Shaping a minibinder against an ArsR family regulator

A glutamine stood out on the target, a putative ArsR family transcriptional regulator from Clostridiaceae. It sat on a helix beside a largely hydrophobic surface, where its amide could both donate and accept hydrogen bonds. All structures and outcomes described here came from computation, and none was measured in an experiment.

Target sequence: MKIVDIFKALADENRIKIIKMLACCDMCVCDICGNLNLSQPAVSHHLKILSDSGLLNTTRKGKWIYYSLNRETFNSLQNEIDILLTKPAECPYKKYDCECSGIFYDVVE

Starting minibinder, 77 residues: SPSEVNIFTILAIAEALQGDTKEDQRKVFVEGVNTLKRMGKETTDPELIKLARKSVNILRAIMRILGLEVDESLNFN

Predicted structure:
């Protein structure tokens, strides 16, 4: 799962709204449509994009399919971001003596 | 819950990146930092406090990368 694909999936105002709604509670497509000013095909399209990026799980409850946030994906993404922002012991990209303190974490214990 | 901290942190980043101006982006980041600080204050679990602190530091680091002002009010405490 690539961090780029996840942020591409989140680069839409409506998909952010969907994630916010699902952070509150699990919903079927009808619930999501009822809370958005979007057609059902548009909501289904957004749900497919979010699902394909690994951000959503589905659970079958009788005849209904409920969407939920994939909490493991969000946890993994947080860890990847933390790693990307952690200052390496030696800069792998530097051509000159590098002063990168303003971008990376200071070491936090 | 650790997942709630992580979900909120990612949402704050994604929402702030939608902002059209630096001021719009900064407003979302500041709101995110303040919410994470509240999450850290509402628990006695030391691991959750540590995660909230790390998450605030992530948002502050991204703010610096984007050239947004980061002042002392955004420190976790």
């Amino acid at each position: 799962m690539k961090i780029v694909d996840i942020f591409k999936a989140l680069a839409d105002e409506n998909r952010i709204k969907i994630i916010k709604m699902l952070a509150c509670c699990d919903m079927c497509v009808c619930d999501i449509c009822g809370n958005l000013n979007l057609s059902q095909p548009a909501v289904s399209h957004h749900l497919k994009i979010l699902s394909d990026s690994g951000l959503l799980n589905t659970t079958r409850k009788g005849k209904w399919i409920y969407y939920s946030l994939n909490r493991e994906t969000f946890n993994s993404l947080q860890n990847e971001i933390d790693i990307l922002l952690t200052k390496p012991a030696e800069c792998p990209y530097k051509k000159y003596d590098c002063e990168c303190s303003g971008i990376f974490y200071d070491v936090v214990e | 819950s650790p997942s709630e901290v992580n979900i909120f942190t990612i949402l704050a980043i994604a929402e702030a990146l939608q902002g059209d101006t630096k001021e719009d982006q900064r407003k979302v980041f500041v709101e995110g930092v303040n919410t994470l600080k509240r999450m850290g204050k509402e628990t006695t679990d030391p691991e959750l406090i540590k995660l909230a602190r790390k998450s605030v530091n992530i948002l502050r680091a991204i703010m610096r990368i984007l050239g947004l002002e980061v002042d002392e009010s955004l420190n976790f405490n």

That glutamine, target Gln78, formed hydrogen bonds with Asn6 on the binder's first helix and Ser55 on its third. The first helix also laid Ile7, Ile10, Leu11, Ile13 and Ala14 along the hydrophobic surface. Salt bridges joined binder Glu15 to target Lys20 and binder Lys54 to target Asp82. Each trial edited the current lead, meaning the best binder up to that point.

1. After Asn6Gln, Leu17His and Ser55Ile, the binder was predicted to bind far more loosely, and the starting design remained the current lead. Binder Asn6 had hydrogen-bonded to target Asn75 and Gln78, and binder Ser55 to the same glutamine, while binder Leu17 had only grazed target Phe7. The variant could not be placed reliably on the target. Disturbed hydrogen bonding was a plausible cause, but no single edit could be blamed.

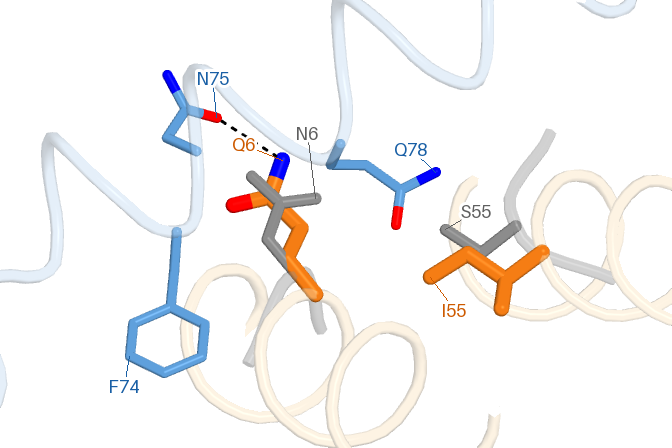
Asn6Gln and Ser55Ile beside target Phe74, Asn75 and Gln78, with old side chains in gray, new ones in orange and target residues in blue. Throughout, dashed lines are the polar contacts of just the one model drawn; the text counts only contacts that most of the models share.

2. The call for Ala14Glu was that predicted binding fell sharply, and the edit was dropped. The alanine's methyl group, on the first helix, had rested against target Leu10. No dependable pose emerged with glutamate, whose longer, charged side chain was presumably hard to accommodate against a nonpolar surface.

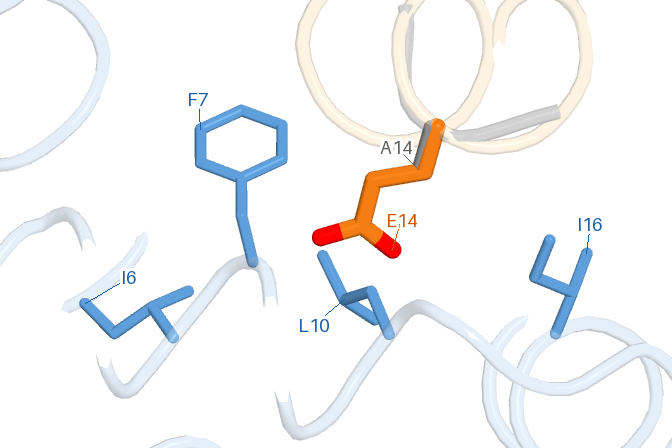
Ala14Glu laid onto the earlier design's pose, with target Ile6, Phe7, Leu10 and Ile16.

3. Ile10Arg, Leu11Met and Ile65Ala were tried together; modelled binding dropped steeply, and none was kept. Binder Ile10 had nestled against target Phe74, Leu77 and Gln78, binder Leu11 against target Ile19 and Lys20, and binder Ile65 against target Ile103. The new binding geometry was uncertain. Burying an arginine among hydrophobic groups seemed the likeliest cost, although the other edits could have contributed.

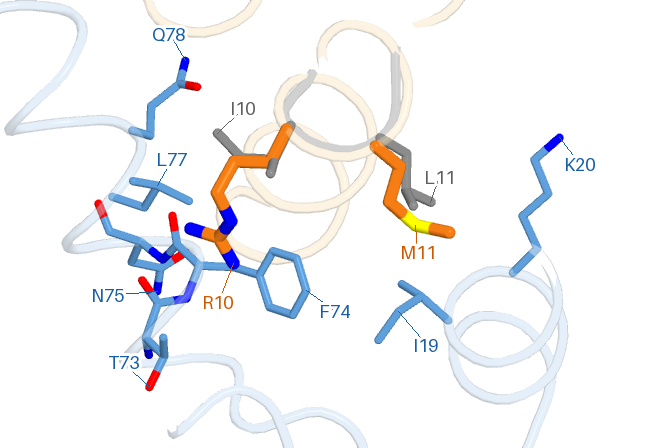
Ile10Arg and Leu11Met laid onto the earlier design's pose, near target Ile19, Lys20, Phe74, Leu77 and Gln78.

4. A note on Ser3Gln, Asn57Leu and Arg64His: predicted binding went down, so the current lead stood. In the binder's opening loop, Gln3 still touched target Arg71 but lacked serine's hydrogen bond to target Asn75. On the third helix, Leu57 met target Tyr105 and Glu109, and His64 met target Val107 and Val108, where the old residues had made little or no contact. Binder Gln18 also lost its packing against target Ile16. The added contacts near the target's tail apparently did not repay the losses.

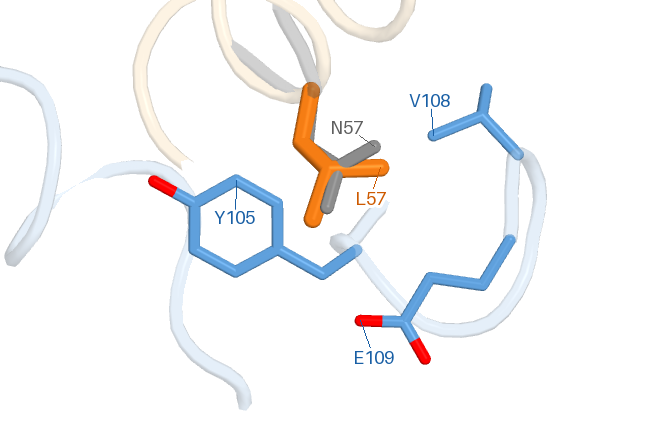
Asn57Leu with target Tyr105, Val108 and Glu109.

5. After Gln18Arg, the binder was expected to bind more loosely, and the edit was set aside. This first-helix glutamine had lain against target Ala11 and Ile16, whereas arginine touched target Asp12, Glu13 and Ile16. Despite its acidic neighbours it formed no salt bridge, so it may have shed water without adequate compensation.

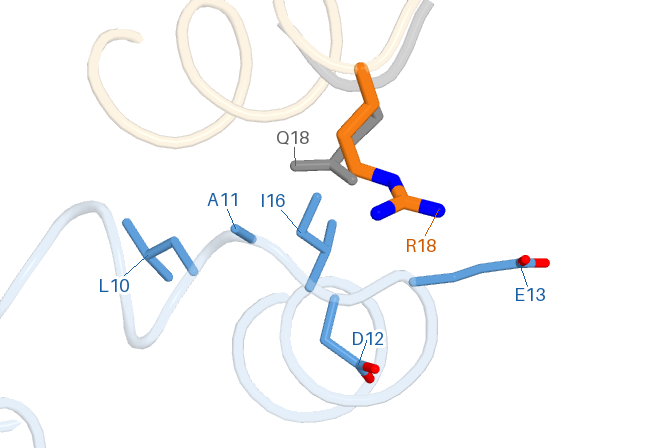
Gln18Arg with target Leu10, Ala11, Asp12, Glu13 and Ile16.

6. For Ser55Asp, the computed call was roughly flat binding, and serine stayed. Aspartate preserved the third helix's hydrogen bond to target Gln78 and added packing against it, but binder Asn6 lost its own hydrogen bond to that glutamine. The gain and the loss may have cancelled.

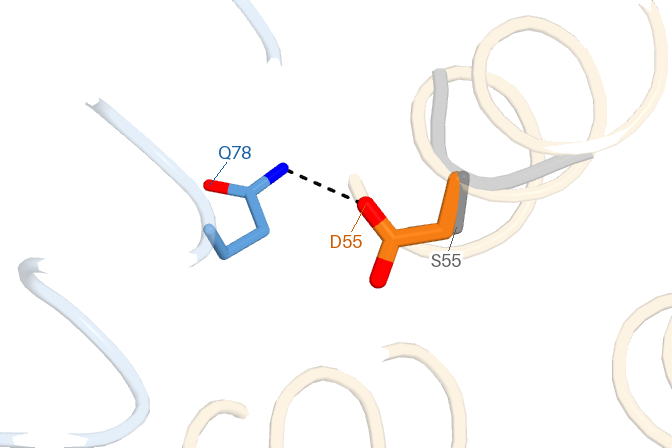
Ser55Asp with target Gln78.

7. Ala14Lys was tried; binding to the target dropped heavily in the model, and alanine was retained. Where alanine had fitted against target Leu10, lysine yielded no trustworthy arrangement of the complex. Both charges had now fared badly here, which suggested a problem with bulk or with burying a charge of either sign.

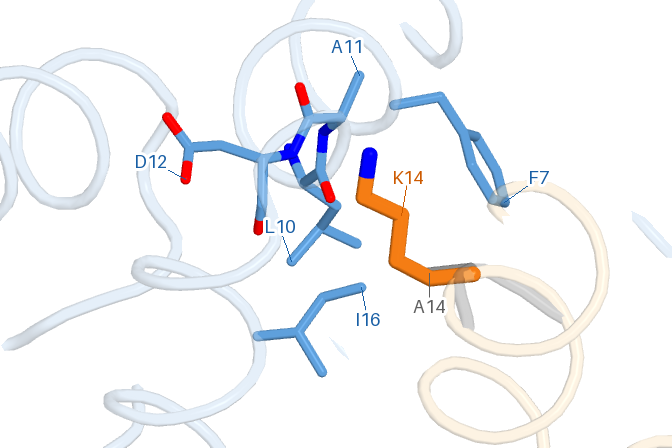
Ala14Lys laid onto the earlier design's pose, with target Phe7, Leu10, Ala11, Asp12 and Ile16.

8. A note on Asn6Pro: predicted binding went up, and this variant became the current lead. Proline gave up asparagine's hydrogen bonds to target Asn75 and Gln78, but still packed against both and also reached target Phe74. Binder Thr9 gained a hydrogen bond to target Gln78, while binder Gln18 loosened from target Ala11 and Ile16. Proline is often tolerated near the start of a helix, and its compact nonpolar ring probably suited the aromatic neighbour.

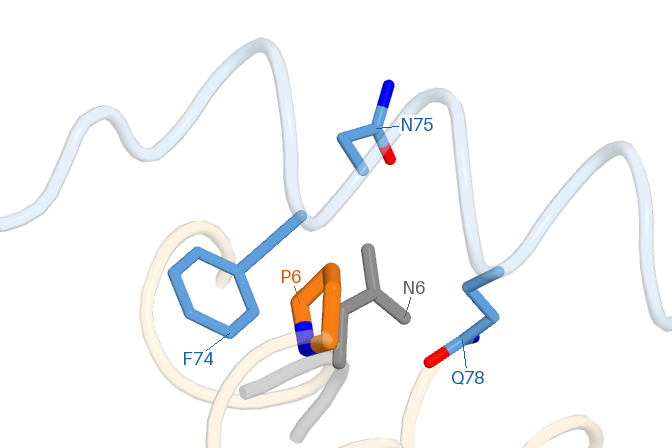
Asn6Pro with target Phe74, Asn75 and Gln78.

9. After Ile13Val, the binder was predicted to hold the target more loosely, and the edit was discarded. Isoleucine had reached from the first helix to target Phe7, whereas valine, one carbon smaller, made no lasting contact. Hydrophobic character apparently helped here only if the side chain could span the gap.

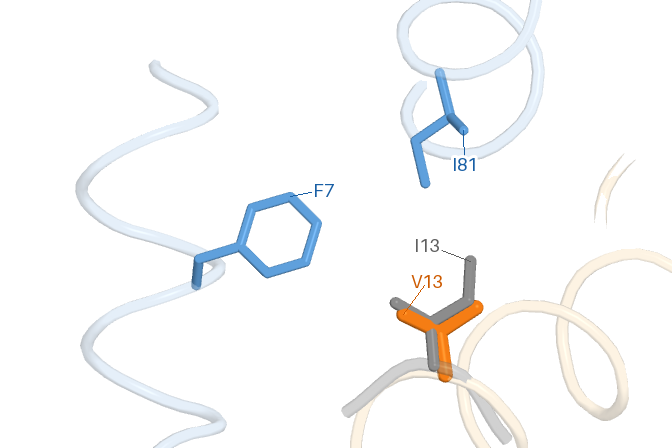
Ile13Val with target Phe7 and Ile81.

10. The call for Ile7Met was that modelled binding went down, leaving the current lead unchanged. Isoleucine, early in the first helix, had sat against target Leu69, Arg71 and Phe74. Methionine exchanged the arginine contact for one with target Ala23, and binder Leu11 lost its packing against target Lys20. A long, flexible chain may have fitted this spot less snugly than a branched one.

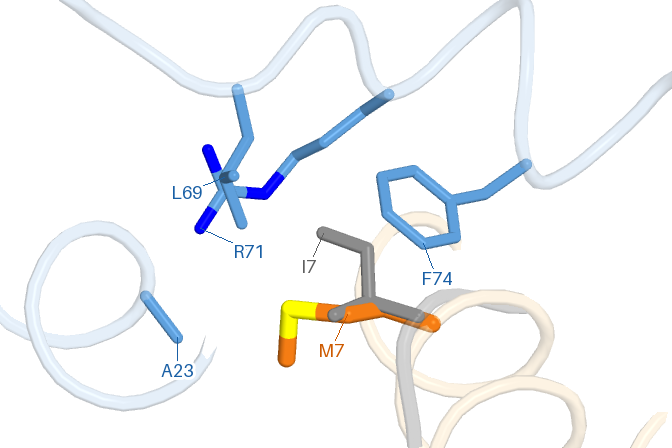
Ile7Met with target Ala23, Leu69, Arg71 and Phe74.

11. Gln18Leu was tried; binding rose, according to the model, and the edit joined Pro6 in the current lead. By this stage the glutamine had only brushed target Leu10, Ala11, Asp12, Glu13 and Ile16. Leucine settled against target Ala11 and Glu13. It probably matched the alanine's methyl group and the glutamate's carbon chain better than a polar amide had.

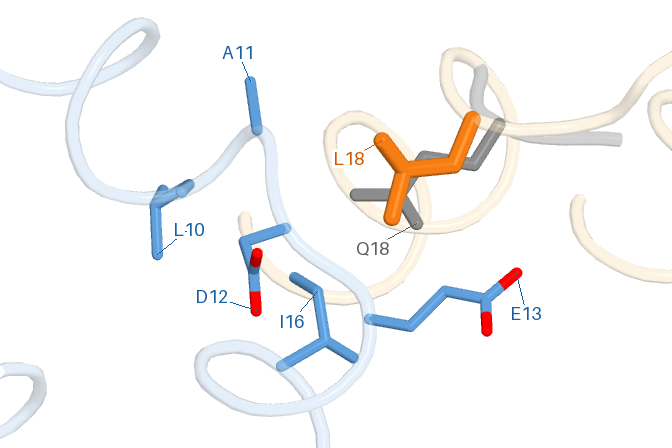
Gln18Leu with target Leu10, Ala11, Asp12, Glu13 and Ile16.

12. A note on Pro6His: computed binding went far down, and proline stayed. Histidine touched target Phe74, Asn75 and Gln78, as proline had, and hydrogen-bonded to the glutamine. Binder Thr9 lost its hydrogen bond to that residue, while binder Ser3 gained contact with target Arg71. These exchanges did not explain so large a fall; the loss of proline's rigidity may have mattered.

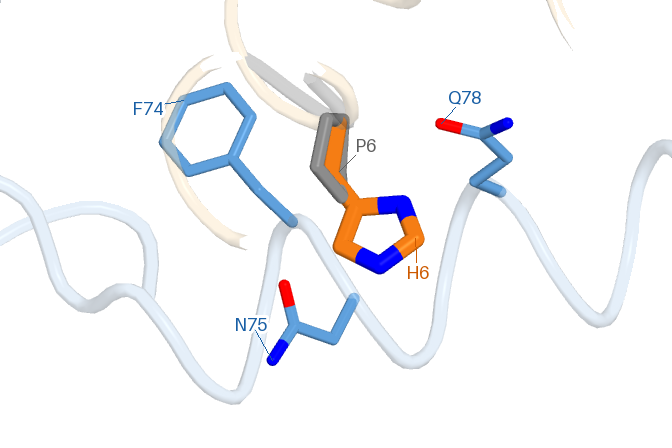
Pro6His with target Phe74, Asn75 and Gln78.

13. After Pro6Leu, Ile7Arg and Lys54His, the binder was expected to bind much more loosely, and all were rejected. Binder Pro6 and Ile7 had both leaned on target Phe74, and binder Lys54 had paired with target Asp82. No reliable pose was found. Removing the ring, putting a charge into a hydrophobic patch and replacing a salt-bridging lysine could each have hurt, and the trial did not separate them.

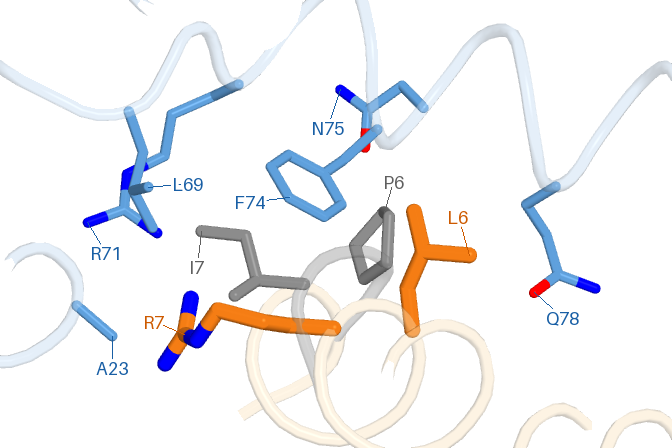
Ile7Arg and Pro6Leu with target Ala23, Leu69, Arg71, Phe74, Asn75 and Gln78.

14. For Glu69Pro, the call was essentially flat predicted binding, and the current lead was kept. Neither glutamate nor proline at this binder loop position made a persistent contact with the target, which was consistent with the lack of effect.

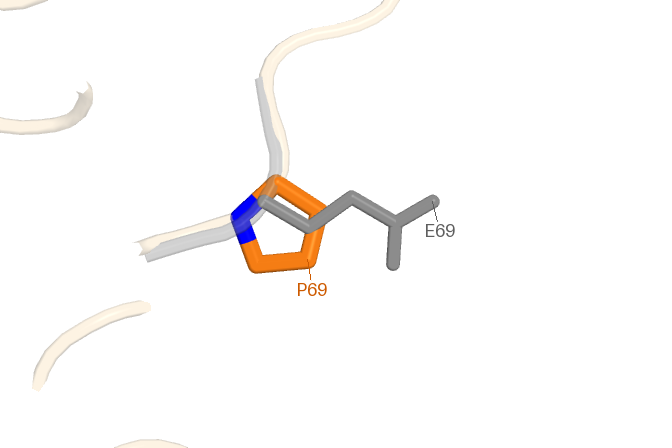
Glu69Pro, with no target residue close enough to be drawn.

15. Glu4Arg, Ile7Val and Glu69Pro were tried together; modelled binding rose, and all three entered the current lead. Binder Glu4 had formed a salt bridge with target Arg71. The new arginine packed against that residue despite their like charges, and hydrogen-bonded to the backbone of target Ala23. Binder Val7 kept isoleucine's contacts with target Leu69 and Phe74 but released target Arg71. Binder Pro2 gained a backbone hydrogen bond to target Arg71 and packed against it and target Glu72, while binder Pro69 still made no steady contact. Since Glu69Pro alone had been neutral, the gain probably arose around the start of the first helix, though neither edit there was tested alone.

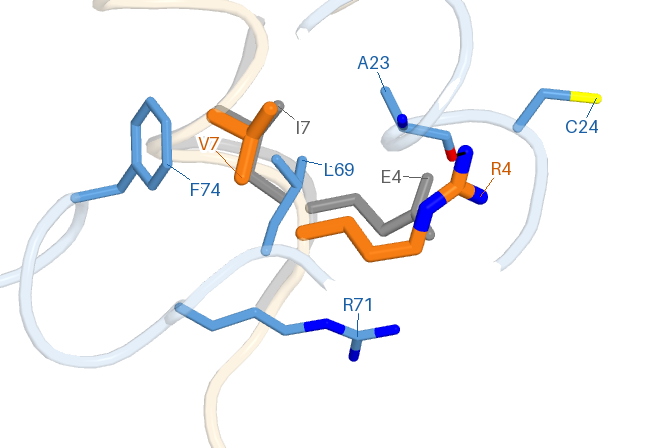
Ile7Val and Glu4Arg with target Ala23, Cys24, Leu69, Arg71 and Phe74.

16. A note on Ala14Val: predicted binding went down sharply, and the edit was not kept. Valine lay against target Ile16 instead of target Leu10. Binder Leu18 also gained contact with that isoleucine, but binder Leu11 and Glu15 lost theirs, and binder Phe8 parted from target Ala23. Because even a modest, uncharged enlargement hurt, limited room best explained all the substitutions tried at this position.

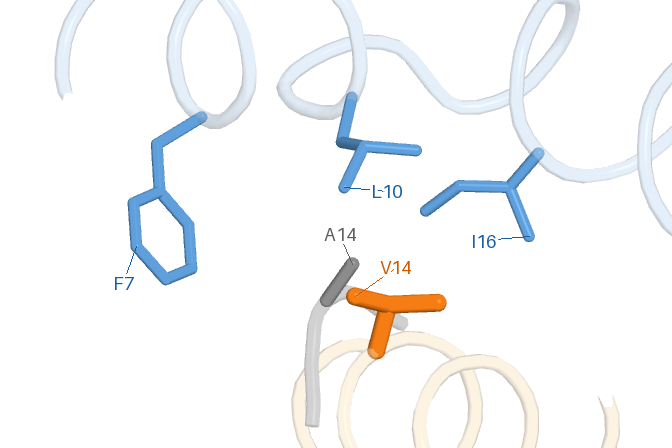
Ala14Val with target Phe7, Leu10 and Ile16.

17. After Arg64Met, the binder was predicted to bind about as before, and arginine stayed. Neither side chain at this third-helix position engaged the target steadily, so removing the charge presumably changed little at the interface.

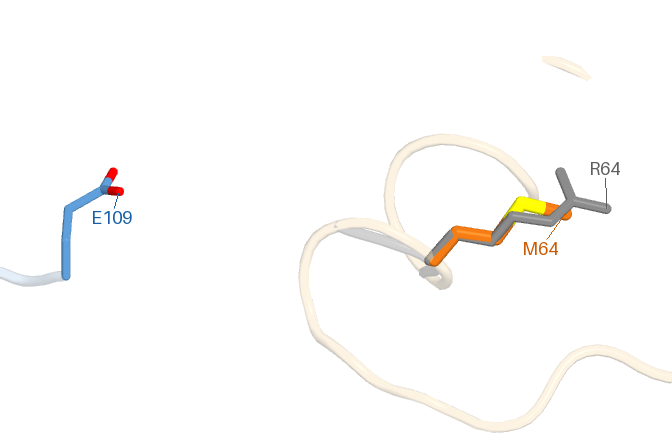
Arg64Met with target Glu109.

The best design overall came from trial 15 and carried Glu4Arg, Asn6Pro, Ile7Val, Gln18Leu and Glu69Pro. It was predicted to bind far better than the starting design, and its interface was modelled with confidence.

Final sequence: SPSRVPVFTILAIAEALLGDTKEDQRKVFVEGVNTLKRMGKETTDPELIKLARKSVNILRAIMRILGLPVDESLNFN

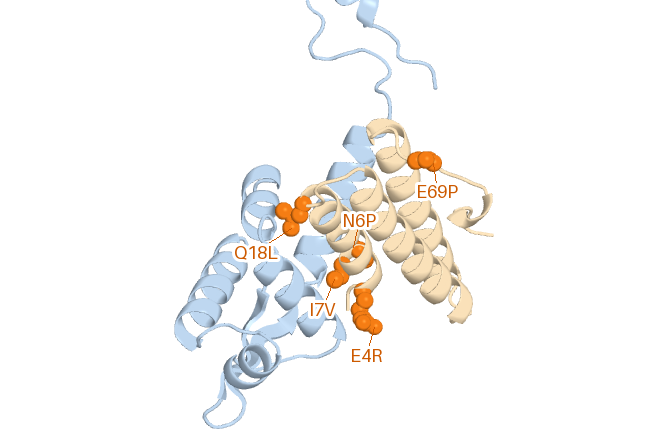
The whole final complex, with the target in pale blue, the binder in pale orange and side chains that differ from the start as orange spheres.

The predictions favored an interface carried mainly by closely fitted nonpolar side chains on the binder's first helix. Position 6 did best with proline, against target Phe74, Asn75 and Gln78. Position 7 suited a branched residue, isoleucine or valine, against target Leu69 and Phe74. Position 13 needed isoleucine's reach to target Phe7, position 14 needed alanine's small size beside target Leu10, and position 18 preferred leucine by target Ala11. Binder Ile10 and Leu11, with Ile58 and Ile62 on the third helix, extended the hydrophobic face, although their individual contributions were not isolated.

Around that face, the favored design held hydrogen bonds from binder Thr9 and Ser55 to target Gln78 and from binder Arg4 to the backbone of target Ala23. It also kept salt bridges from binder Glu15 to target Lys20 and from binder Lys54 to target Asp82. The predictions argued against enlarging binder position 14, shortening position 13, or placing histidine at 6, methionine at 7 or arginine at 18. More tentatively, since the evidence came from combined edits, they disfavored arginine at the hydrophobic positions 7 and 10.